# Antibody mutations at the helix and sheet of a Pseudomonas KTSC domain

The binder, an antibody Fv, covers a short helix, the neighboring strands and several loops of a KTSC domain-containing protein from an unclassified Pseudomonas.

Target: MQRYKNLSGESGVIAFEIREGAILIEFHDQSLYLYNTEKPGTAALAQLQKLANAGQGLNSYITRHIGKNYFDKIR

Starting Fv: VH: EVQLVQSGAEVKKPGESLKISCQAFGYSFTSHSIEWIRQMPGQGLEWIGLIIPGSSYTNYNENFKGQATLSADKSSSTAYLQWSSLKASDTAMYFCAREVHIRDIFSLLAYWGQGTMVTVSS VL: DVVMTQTPLSLPVTPGEPASISCTSGQSYLDDDGFSYLHWYLQKPGQSPKLLIYKVSNRASGVPDRFSGSGSGTDFTLKISRVEAEDVGVYFCSQGLDIRSTFGQGTKLEIK

Predicted complex (target, then binder):
């Protein structure tokens, strides 16, 4: 898992792992979510990967665009 | 400290357009969504929509599609609500609000602007 | 879409007495772990809404402990153990599980 830069200082995202066709995202409460080409789909997945690397805007994109449309909640 | 400062009250006639502003202070403007909520006199809160300034993503209440337009100017850290062809029934207090991230995929509205009173009278 | 129903809509109270406000939805607001993301706001006269209670029972910063929230599933309650004059205003419940924000109709608390 790679540390999220958290450039705003207010994000609840702490870490992520980019995979081929997927991303894992970990929040400060230790919850872990899997996103892929099925959910939320290819376009949203690409945006998640881009925002994860940028270090800002990821949390709002998840809360306001993705919502519950993750593929799996791993923990 | 996070603050949202809205433009001043407006008096309009039916058929005129509206553009009100919400200037953000104390945080990275592109890191959080801005939402717009209105309150007609003596009424409850109606969600208008949201904008994610960093991505230009918008989402609108179905009842206001075609009437409300949300935009943001990153250089001034300002969100805008535009309303076309106002009706007397659009008389309301208009609020902007910013989400707070509660450490998972859910959020809530904790920071509210002071409101902009818009009066539409013939 | 999700409908949130508050009762009562008008709540006249004698100072020093308790008050109770209910919020009911037609749909459960439990996440995958069984947690509810129901929030309460207070809009004092002439002011913007302010967060009062988040995630059912957590008081926001600066909120007195005479305010408490409870409930689960579809039924939630805000209680004020001893109403003070500064508590007048409109109370709204709101859900936090959807992308779009939704609010109850509001409960206007007034001093008799």
């Amino acid at each position: 898992m790679q540390r999220y830069k958290n450039l705003s200082g207010e994000s609840g995202v702490i870490a992520f792992e980019i995979r081929e066709g997927a991303i894992l995202i970990e929040f400060h409460d230790q919850s872990l979510y899997l996103y892929n080409t099925e959910k939320p789909g290819t376009a949203a997945l690409a945006q998640l990967q881009k925002l994860a690397n940028a270090g800002q805007g990821l949390n709002s994109y998840i809360t306001r665009h993705i919502g519950k449309n993750y593929f799996d909640k791993i923990r | 400290e996070v603050q949202l400062v809205q433009s001043g009250a407006e008096v309009k006639k039916p058929g005129e357009s509206l553009k009100i502003s919400c200037q953000a202070f104390g945080y990275s403007f592109t890191s959080h969504s801005i939402e717009w909520i209105r309150q007609m006199p003596g009424q409850g809160l109606e969600w208008i929509g949201l904008i994610i300034p960093g991505s230009s993503y918008t989402n609108y209440n179905e009842n206001f599609k075609g009437q409300a337009t949300l935009s943001a100017d990153k250089s001034s850290s300002t969100a805008y609500l535009q309303w076309s062809s106002l009706k007397a029934s659009d008389t309301a207090m208009y609020f902007c609000a910013r989400e707070v991230h509660i450490r998972d995929i859910f959020s809530l509205l904790a920071y509210w602007g002071q409101g902009t009173m818009v009066t539409v009278s013939s | 879409d999700v409908v949130m129903t508050q009762t009562p809509l008008s709540l006249p109270v004698t100072p020093g007495e308790p008050a109770s406000i209910s919020c009911t939805s037609g749909q459960s607001y439990l996440d995958d772990d069984g947690f509810s993301y129901l929030h309460w706001y207070l809009q004092k006269p002439g002011q913007s809404p302010k967060l009062l209670i988040y995630k059912v029972s957590n008081r926001a910063s600066g909120v007195p402990d005479r305010f408490s929230g409870s409930g689960s599933g579809t039924d939630f309650t805000l209680k004020i153990s001893r109403v003070e004059a500064e508590d007048v205003g409109v109370y709204f419940c709101s859900q936090g599980l959807d992308i779009r924000s939704t609010f109850g109709q509001g409960t206007k608390l007034e001093i008799k």

Numbering is sequential along each chain and follows no antibody scheme. The target helix runs from Asn59 to Ile66, and its Arg64 forms salt bridges with heavy-chain Glu35 and Glu99. Beside it, target Phe27, Tyr33, Ile62 and Tyr70 form a hydrophobic patch, with Asp29, Lys68 and Lys73 nearby.

Every structure and effect reported here comes from computational prediction, and none is measured. Each candidate is built on the best design so far, the incumbent, and compared with it.

## The CDR-H3 tip and the flanking heavy-chain loops

Heavy-chain Y57V + I105F is computed to be neutral, so the starting design remains the incumbent. In CDR-H2, valine keeps the tyrosine's packing against target His65 and adds Tyr61. At the CDR-H3 tip, isoleucine contacts target Phe27, Tyr33, Ile62 and Tyr70, whereas phenylalanine packs against Tyr33 and Lys68. Both positions appear to tolerate another hydrophobic shape, although a gain at one could mask a loss at the other.

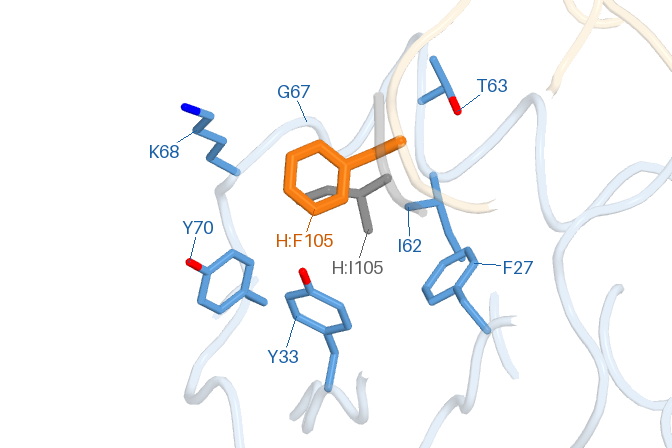
Heavy-chain I105F near target Phe27, Tyr33, Ile62, Lys68 and Tyr70, with the old side chain gray, the new one orange and target residues blue. Here and below, any dashes link polar atoms that lie close in one sampled model; the description keeps to bonds found in a majority of the models.

On its own, heavy-chain I105T is computed to be unfavorable. The candidate has no reliable placement on the target, so its contacts cannot be read. Threonine is branched like isoleucine but smaller and polar, and probably covers the hydrophobic patch poorly.

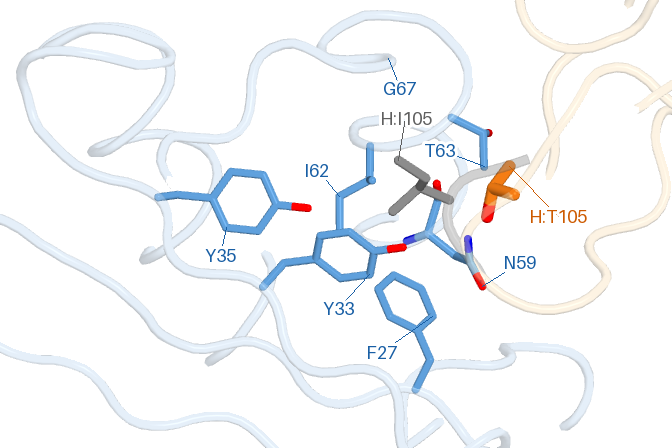
Heavy-chain I105T overlaid on the incumbent's pose, near target Phe27, Tyr33 and Ile62.

The heavy-chain pair Y27R + I52D is also computed to be unfavorable. In the incumbent, Tyr27 of CDR-H1 only grazes target Glu10, while Ile52 of CDR-H2 rests against target Arg64. The new charges look complementary to those neighbors, yet no dependable complex emerges. Lost nonpolar packing is a plausible cause, but the two mutations cannot be separated.

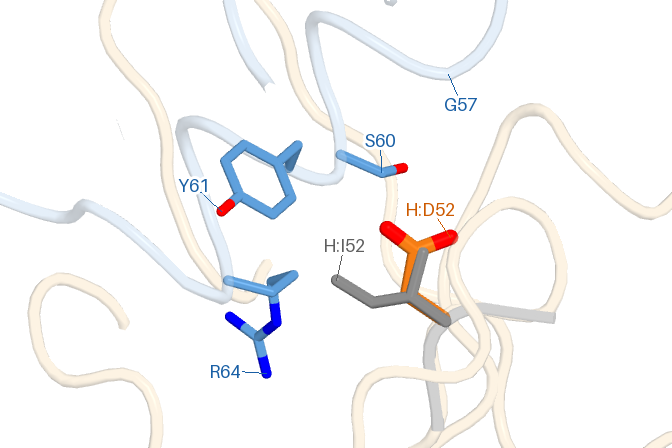
Heavy-chain I52D overlaid on the incumbent's pose, near target Ser60, Tyr61 and Arg64.

For heavy-chain S107M, the computed effect is unfavorable. This CDR-H3 serine sits against target Thr63 and hydrogen-bonds to Arg64. Methionine lacks the hydroxyl and needs more room, either of which could explain why the candidate's pose is uncertain.

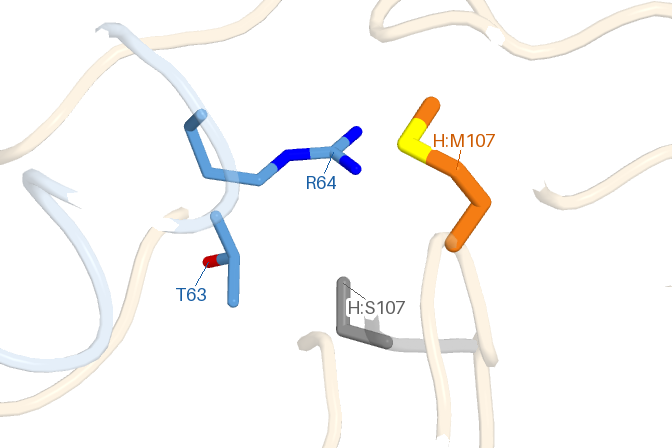
Heavy-chain S107M overlaid on the incumbent's pose, beside target Thr63 and Arg64.

Heavy-chain D104W is computed to be unfavorable, and the starting design stays in place. Asp104, in CDR-H3, lies close to the like charge of target Asp29. Tryptophan removes that charge but yields no trustworthy pose, which suggests that its bulk costs more than any relief from repulsion.

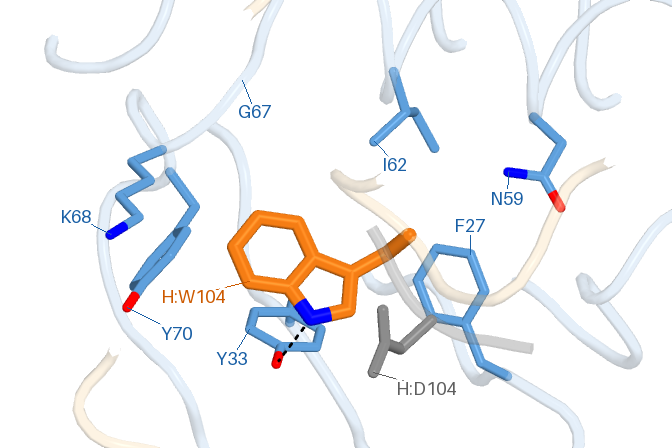
Heavy-chain D104W with target Phe27, Tyr33, Ile62 and Tyr70.

## The face of the target helix

Heavy-chain T30S + H101F is computed to be strongly favorable and becomes the incumbent. In CDR-H3, His101 packs against and hydrogen-bonds to target Asn59 and Ser60. Phenylalanine gives up those bonds but extends the packing to target Ser11 and Thr63. In CDR-H1, serine loses the threonine's hydrogen bond to target Gln56.

Elsewhere, heavy-chain Asp104 gains a salt bridge to target Lys73 and heavy-chain Ile105 reaches Lys68, while heavy-chain Ser31 and light-chain Asp32 each lose a hydrogen bond. Broader coverage by the nonpolar ring is a plausible source of the gain, although neither mutation is tested alone.

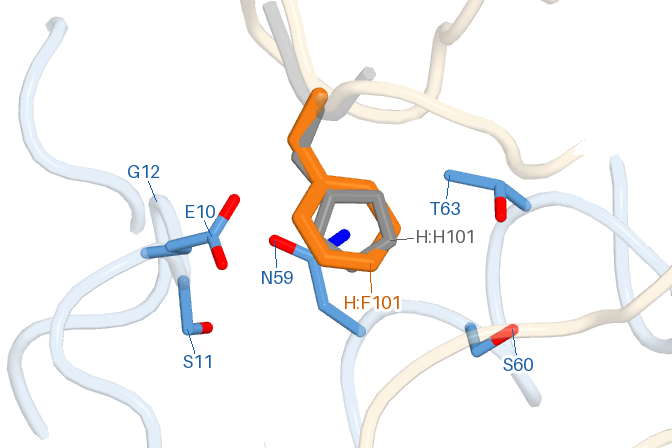
Heavy-chain H101F among target Ser11, Asn59, Ser60 and Thr63.

With heavy-chain I52G + Y57V, the computed effect is strongly unfavorable, and the pose becomes unreliable. The incumbent's Ile52 covers target Ser60, Tyr61 and Arg64, and its Tyr57 packs against and hydrogen-bonds to target His65. Because Y57V is tolerated in an earlier combination, suspicion falls mainly on glycine, which removes a side chain from the helix face and may loosen CDR-H2.

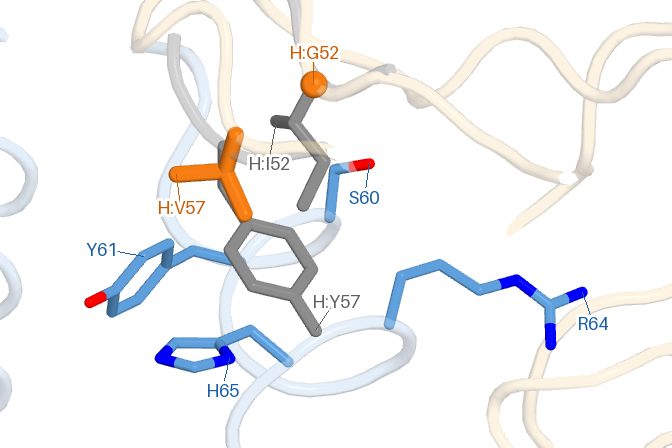
Heavy-chain I52G + Y57V overlaid on the incumbent's pose, along target Ser60, Tyr61, Arg64 and His65.

The single heavy-chain mutation L109W is computed to be strongly unfavorable. Leu109, near the base of CDR-H3, has no consistent target contact, and tryptophan merely brushes target Arg64. However, heavy-chain Glu99 loses its salt bridge and Ser107 its hydrogen bond to that arginine, and heavy-chain Asp104 loses its salt bridge to target Lys73. The large ring probably disturbs the loop that positions these residues.

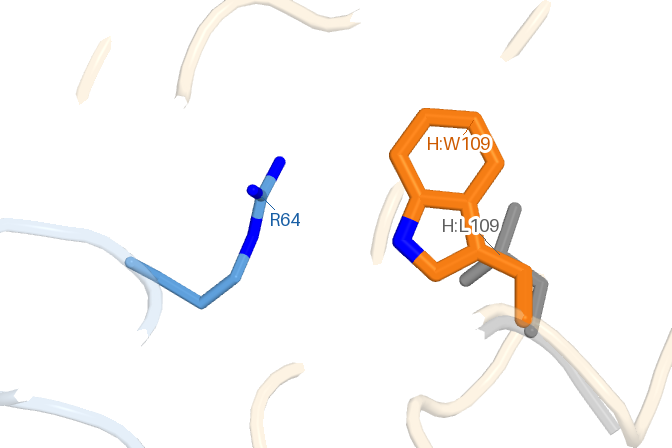
Heavy-chain L109W near target Arg64.

Heavy-chain G54T + F101D is likewise computed to be strongly unfavorable. The Fv adopts a different pose, in which Thr54 of CDR-H2 hydrogen-bonds to target Lys5, whereas the glycine only skims target Gln47 and Leu51. Asp101 makes no steady contact in place of the phenylalanine's broad packing. A carboxylate near target Glu10 may suit the original site poorly, but threonine could also contribute by reshaping CDR-H2.

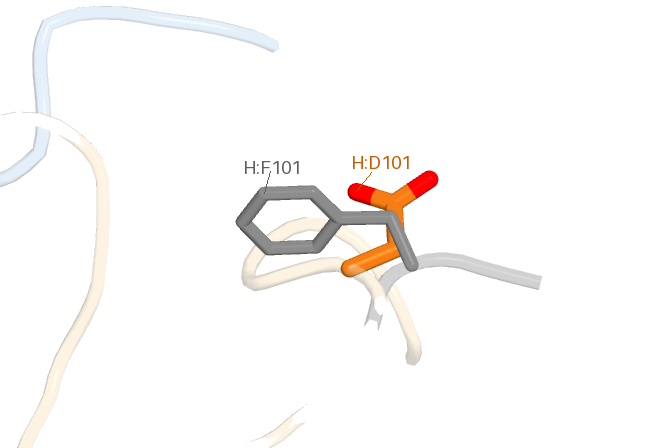
Heavy-chain F101D with the incumbent laid onto the candidate's pose, where no target residue is close enough to be drawn.

The combination of heavy-chain S33Q + E99D is computed to be strongly unfavorable. Ser33, in CDR-H1, makes a backbone hydrogen bond to target Ser60 and packs against Arg64. Glu99, in CDR-H3, hydrogen-bonds to target Ser60 and Thr63 and pairs with Arg64. The candidate cannot be placed with confidence. Aspartate keeps the charge but may fall short of these partners, while glutamine may crowd them.

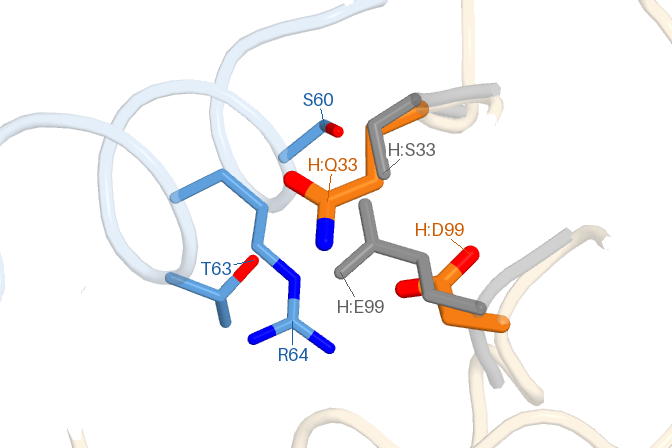
Heavy-chain S33Q + E99D overlaid on the incumbent's pose, facing target Ser60, Thr63 and Arg64.

Heavy-chain Y57H + F106L is computed to make little difference and is not carried forward. Histidine preserves the packing against target His65 without the tyrosine's hydrogen bond. In CDR-H3, leucine gives up the phenylalanine's contact with target Lys68 and only brushes Thr63. Gains elsewhere, including a hydrogen bond from heavy-chain Asn59 to the backbone of target Arg64, may offset these losses.

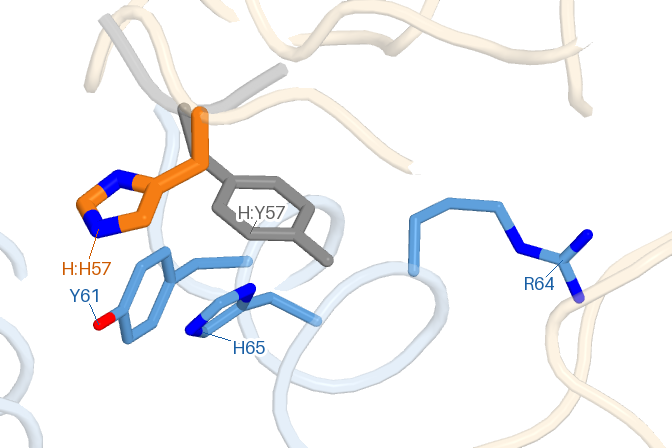
Heavy-chain Y57H beside target Tyr61, Arg64 and His65.

The computed result for heavy-chain Y57D + S107G is strongly unfavorable, with no credible pose. Aspartate puts a short, charged side chain where tyrosine, valine and histidine all pack against target His65. Glycine removes the hydroxyl at the position that hydrogen-bonds to target Arg64 and makes CDR-H3 more flexible. Either mutation could be responsible.

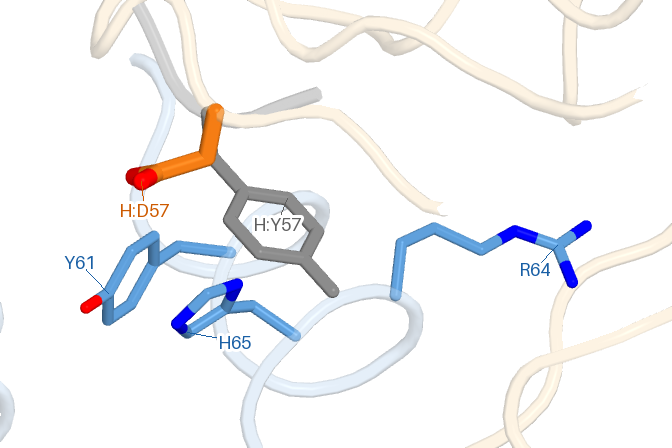
Heavy-chain Y57D beside target Tyr61, Arg64 and His65.

## The edge of the target sheet

Heavy-chain D104I is computed to be strongly unfavorable. In the incumbent, Asp104 packs against and hydrogen-bonds to target Tyr33, pairs with Lys73, and makes a backbone hydrogen bond to Asp29 despite their like charges. Isoleucine instead packs against target Phe27, Tyr33 and Tyr70, with backbone hydrogen bonding to Thr63. Heavy-chain Glu99 and Phe101 both lose their hold on target Thr63, suggesting that a hydrophobic residue here draws the loop out of its preferred arrangement.

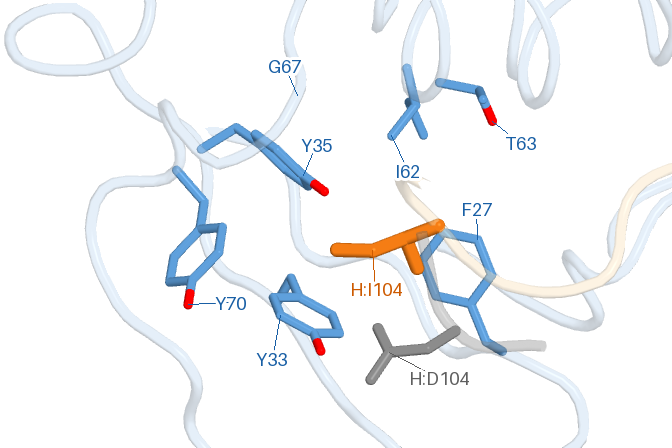
Heavy-chain D104I among target Phe27, Tyr33, Thr63 and Tyr70.

Heavy-chain D104F + F106L, too, is computed to be strongly unfavorable. Phe104 trades the aspartate's polar contacts for packing against target Phe27 and Tyr33 and a backbone hydrogen bond to Thr63, while Leu106 loses the contact with target Lys68. Heavy-chain Glu99 again lets go of Thr63. The resemblance to D104I, and the earlier tolerance of F106L in another pair, point to position 104 as the likelier cause.

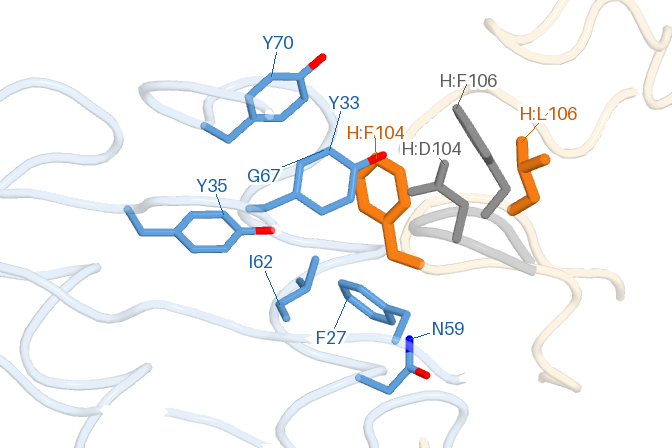
Heavy-chain D104F + F106L near target Phe27, Tyr33, Ile62 and Tyr70.

The heavy-chain mutation D104N is computed to be favorable and joins the incumbent. Asparagine hydrogen-bonds to target Asp29 and Tyr33 and packs against Phe27 and Tyr33. The salt bridge to target Lys73 is gone, but so is the like-charge approach to Asp29. Unlike tryptophan, isoleucine or phenylalanine, the amide removes the charge while keeping the size and polarity of aspartate, which probably explains the different result.

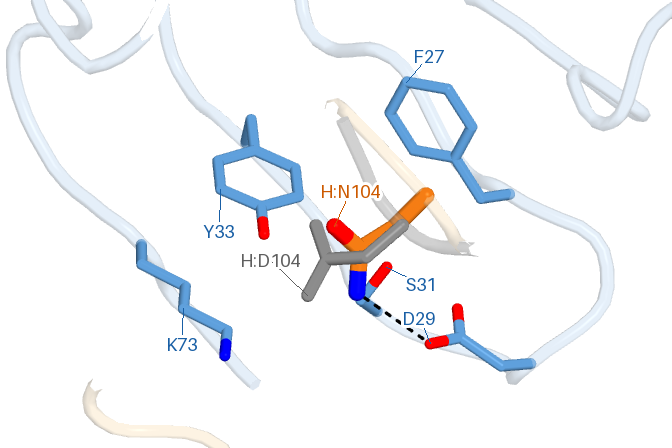
Heavy-chain D104N with target Phe27, Asp29, Tyr33 and Lys73.

## CDR-H1 and CDR-L3

Heavy-chain S28T + light-chain D98Q is computed to be favorable, and both mutations are carried forward. In CDR-H1, Ser28 packs against target Ser8 and hydrogen-bonds to Gln56, whereas threonine only grazes Gln56. Light-chain position 98, in CDR-L3, makes marginal contact with target Arg64 both before and after. These direct contacts do not explain the gain. It may be indirect, since heavy-chain Ser33 and Ile52 now pack against target Arg64 and light-chain Ile99 against Gly67, although some other contacts disappear.

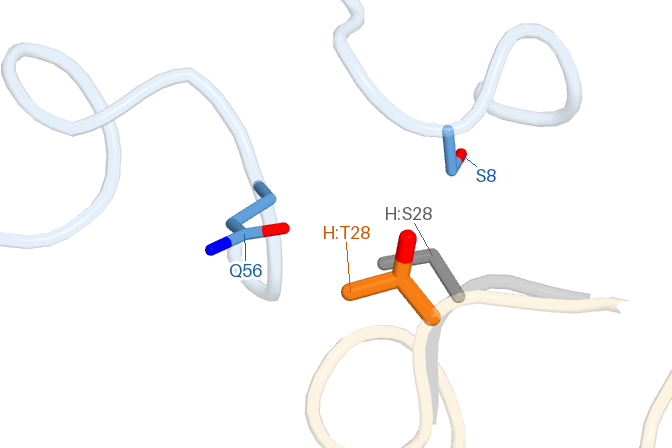
Heavy-chain S28T near target Ser8 and Gln56.

Light-chain I99Y is computed to be strongly unfavorable and is not retained. This CDR-L3 isoleucine makes a backbone hydrogen bond to target Arg64 and packs against Arg64, His65 and Gly67. Tyrosine loses the bond and makes only glancing contacts around the end of the helix. The longer, flat side chain apparently cannot sit as closely as the compact one.

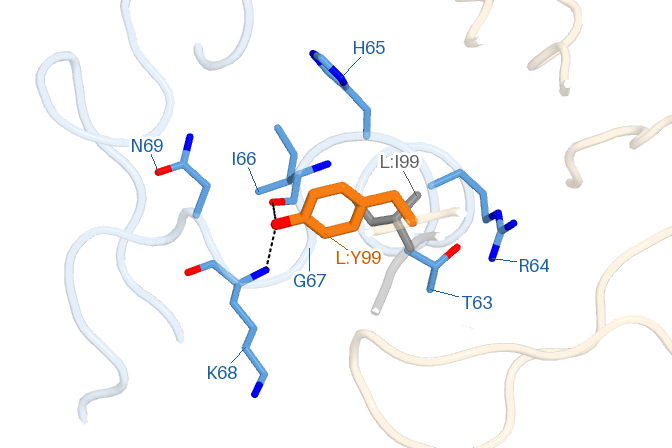
Light-chain I99Y beside target Arg64, His65, Gly67 and Lys68.

## The interface as a whole

The best design carries heavy-chain S28T + T30S + H101F + D104N and light-chain D98Q. It is computed to be strongly favorable relative to the start, and its interface is predicted with confidence.

Final Fv: VH: EVQLVQSGAEVKKPGESLKISCQAFGYTFSSHSIEWIRQMPGQGLEWIGLIIPGSSYTNYNENFKGQATLSADKSSSTAYLQWSSLKASDTAMYFCAREVFIRNIFSLLAYWGQGTMVTVSS VL: DVVMTQTPLSLPVTPGEPASISCTSGQSYLDDDGFSYLHWYLQKPGQSPKLLIYKVSNRASGVPDRFSGSGSGTDFTLKISRVEAEDVGVYFCSQGLQIRSTFGQGTKLEIK

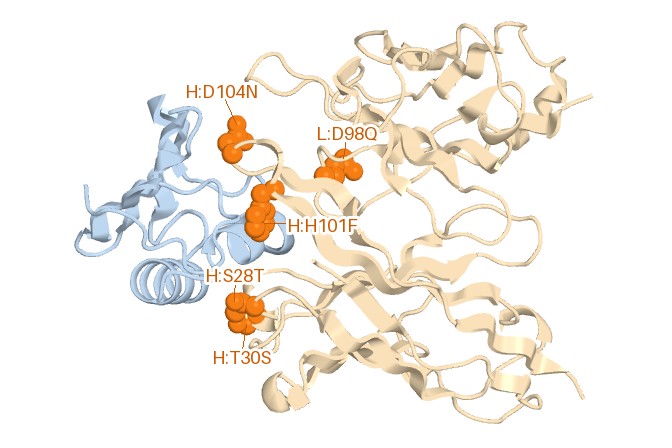
The final complex, with the target pale blue, the binder pale orange and the side chains that differ from the start shown as orange spheres.

The predictions favor a binder that surrounds target Arg64 with both charge and close packing. Heavy-chain Glu35 and Glu99 supply the carboxylates, Leu50 and Ile52 the nonpolar cover, and Ser107 a small hydrogen-bonding side chain. Compact, aliphatic light-chain Ile99 closes over the end of the helix, and the best design covers its other end with a nonpolar ring at heavy-chain 101. Heavy-chain 57 appears more permissive, provided it still packs against target His65.

On the sheet, adjacent positions call for different chemistry. Heavy-chain 105 is best kept hydrophobic against the patch around target Phe27 and Tyr33, while 104 is predicted to prefer a small, neutral amide that bonds to Asp29 and Tyr33. Around the rim, heavy-chain Arg98 and Arg103 pair with target Glu10 and Asp29, and light-chain Asp31 with Lys68, although none of these is tested by mutation.

The predictions disfavor large hydrophobic residues at heavy-chain 104, threonine at 105, added bulk at 107 or 109, and tyrosine at light-chain 99. On the weaker evidence of paired mutations, they also argue against shortening heavy-chain Glu99, placing glycine at heavy-chain 52 or 107, and putting aspartate at the heavy-chain packing positions 52, 57 and 101.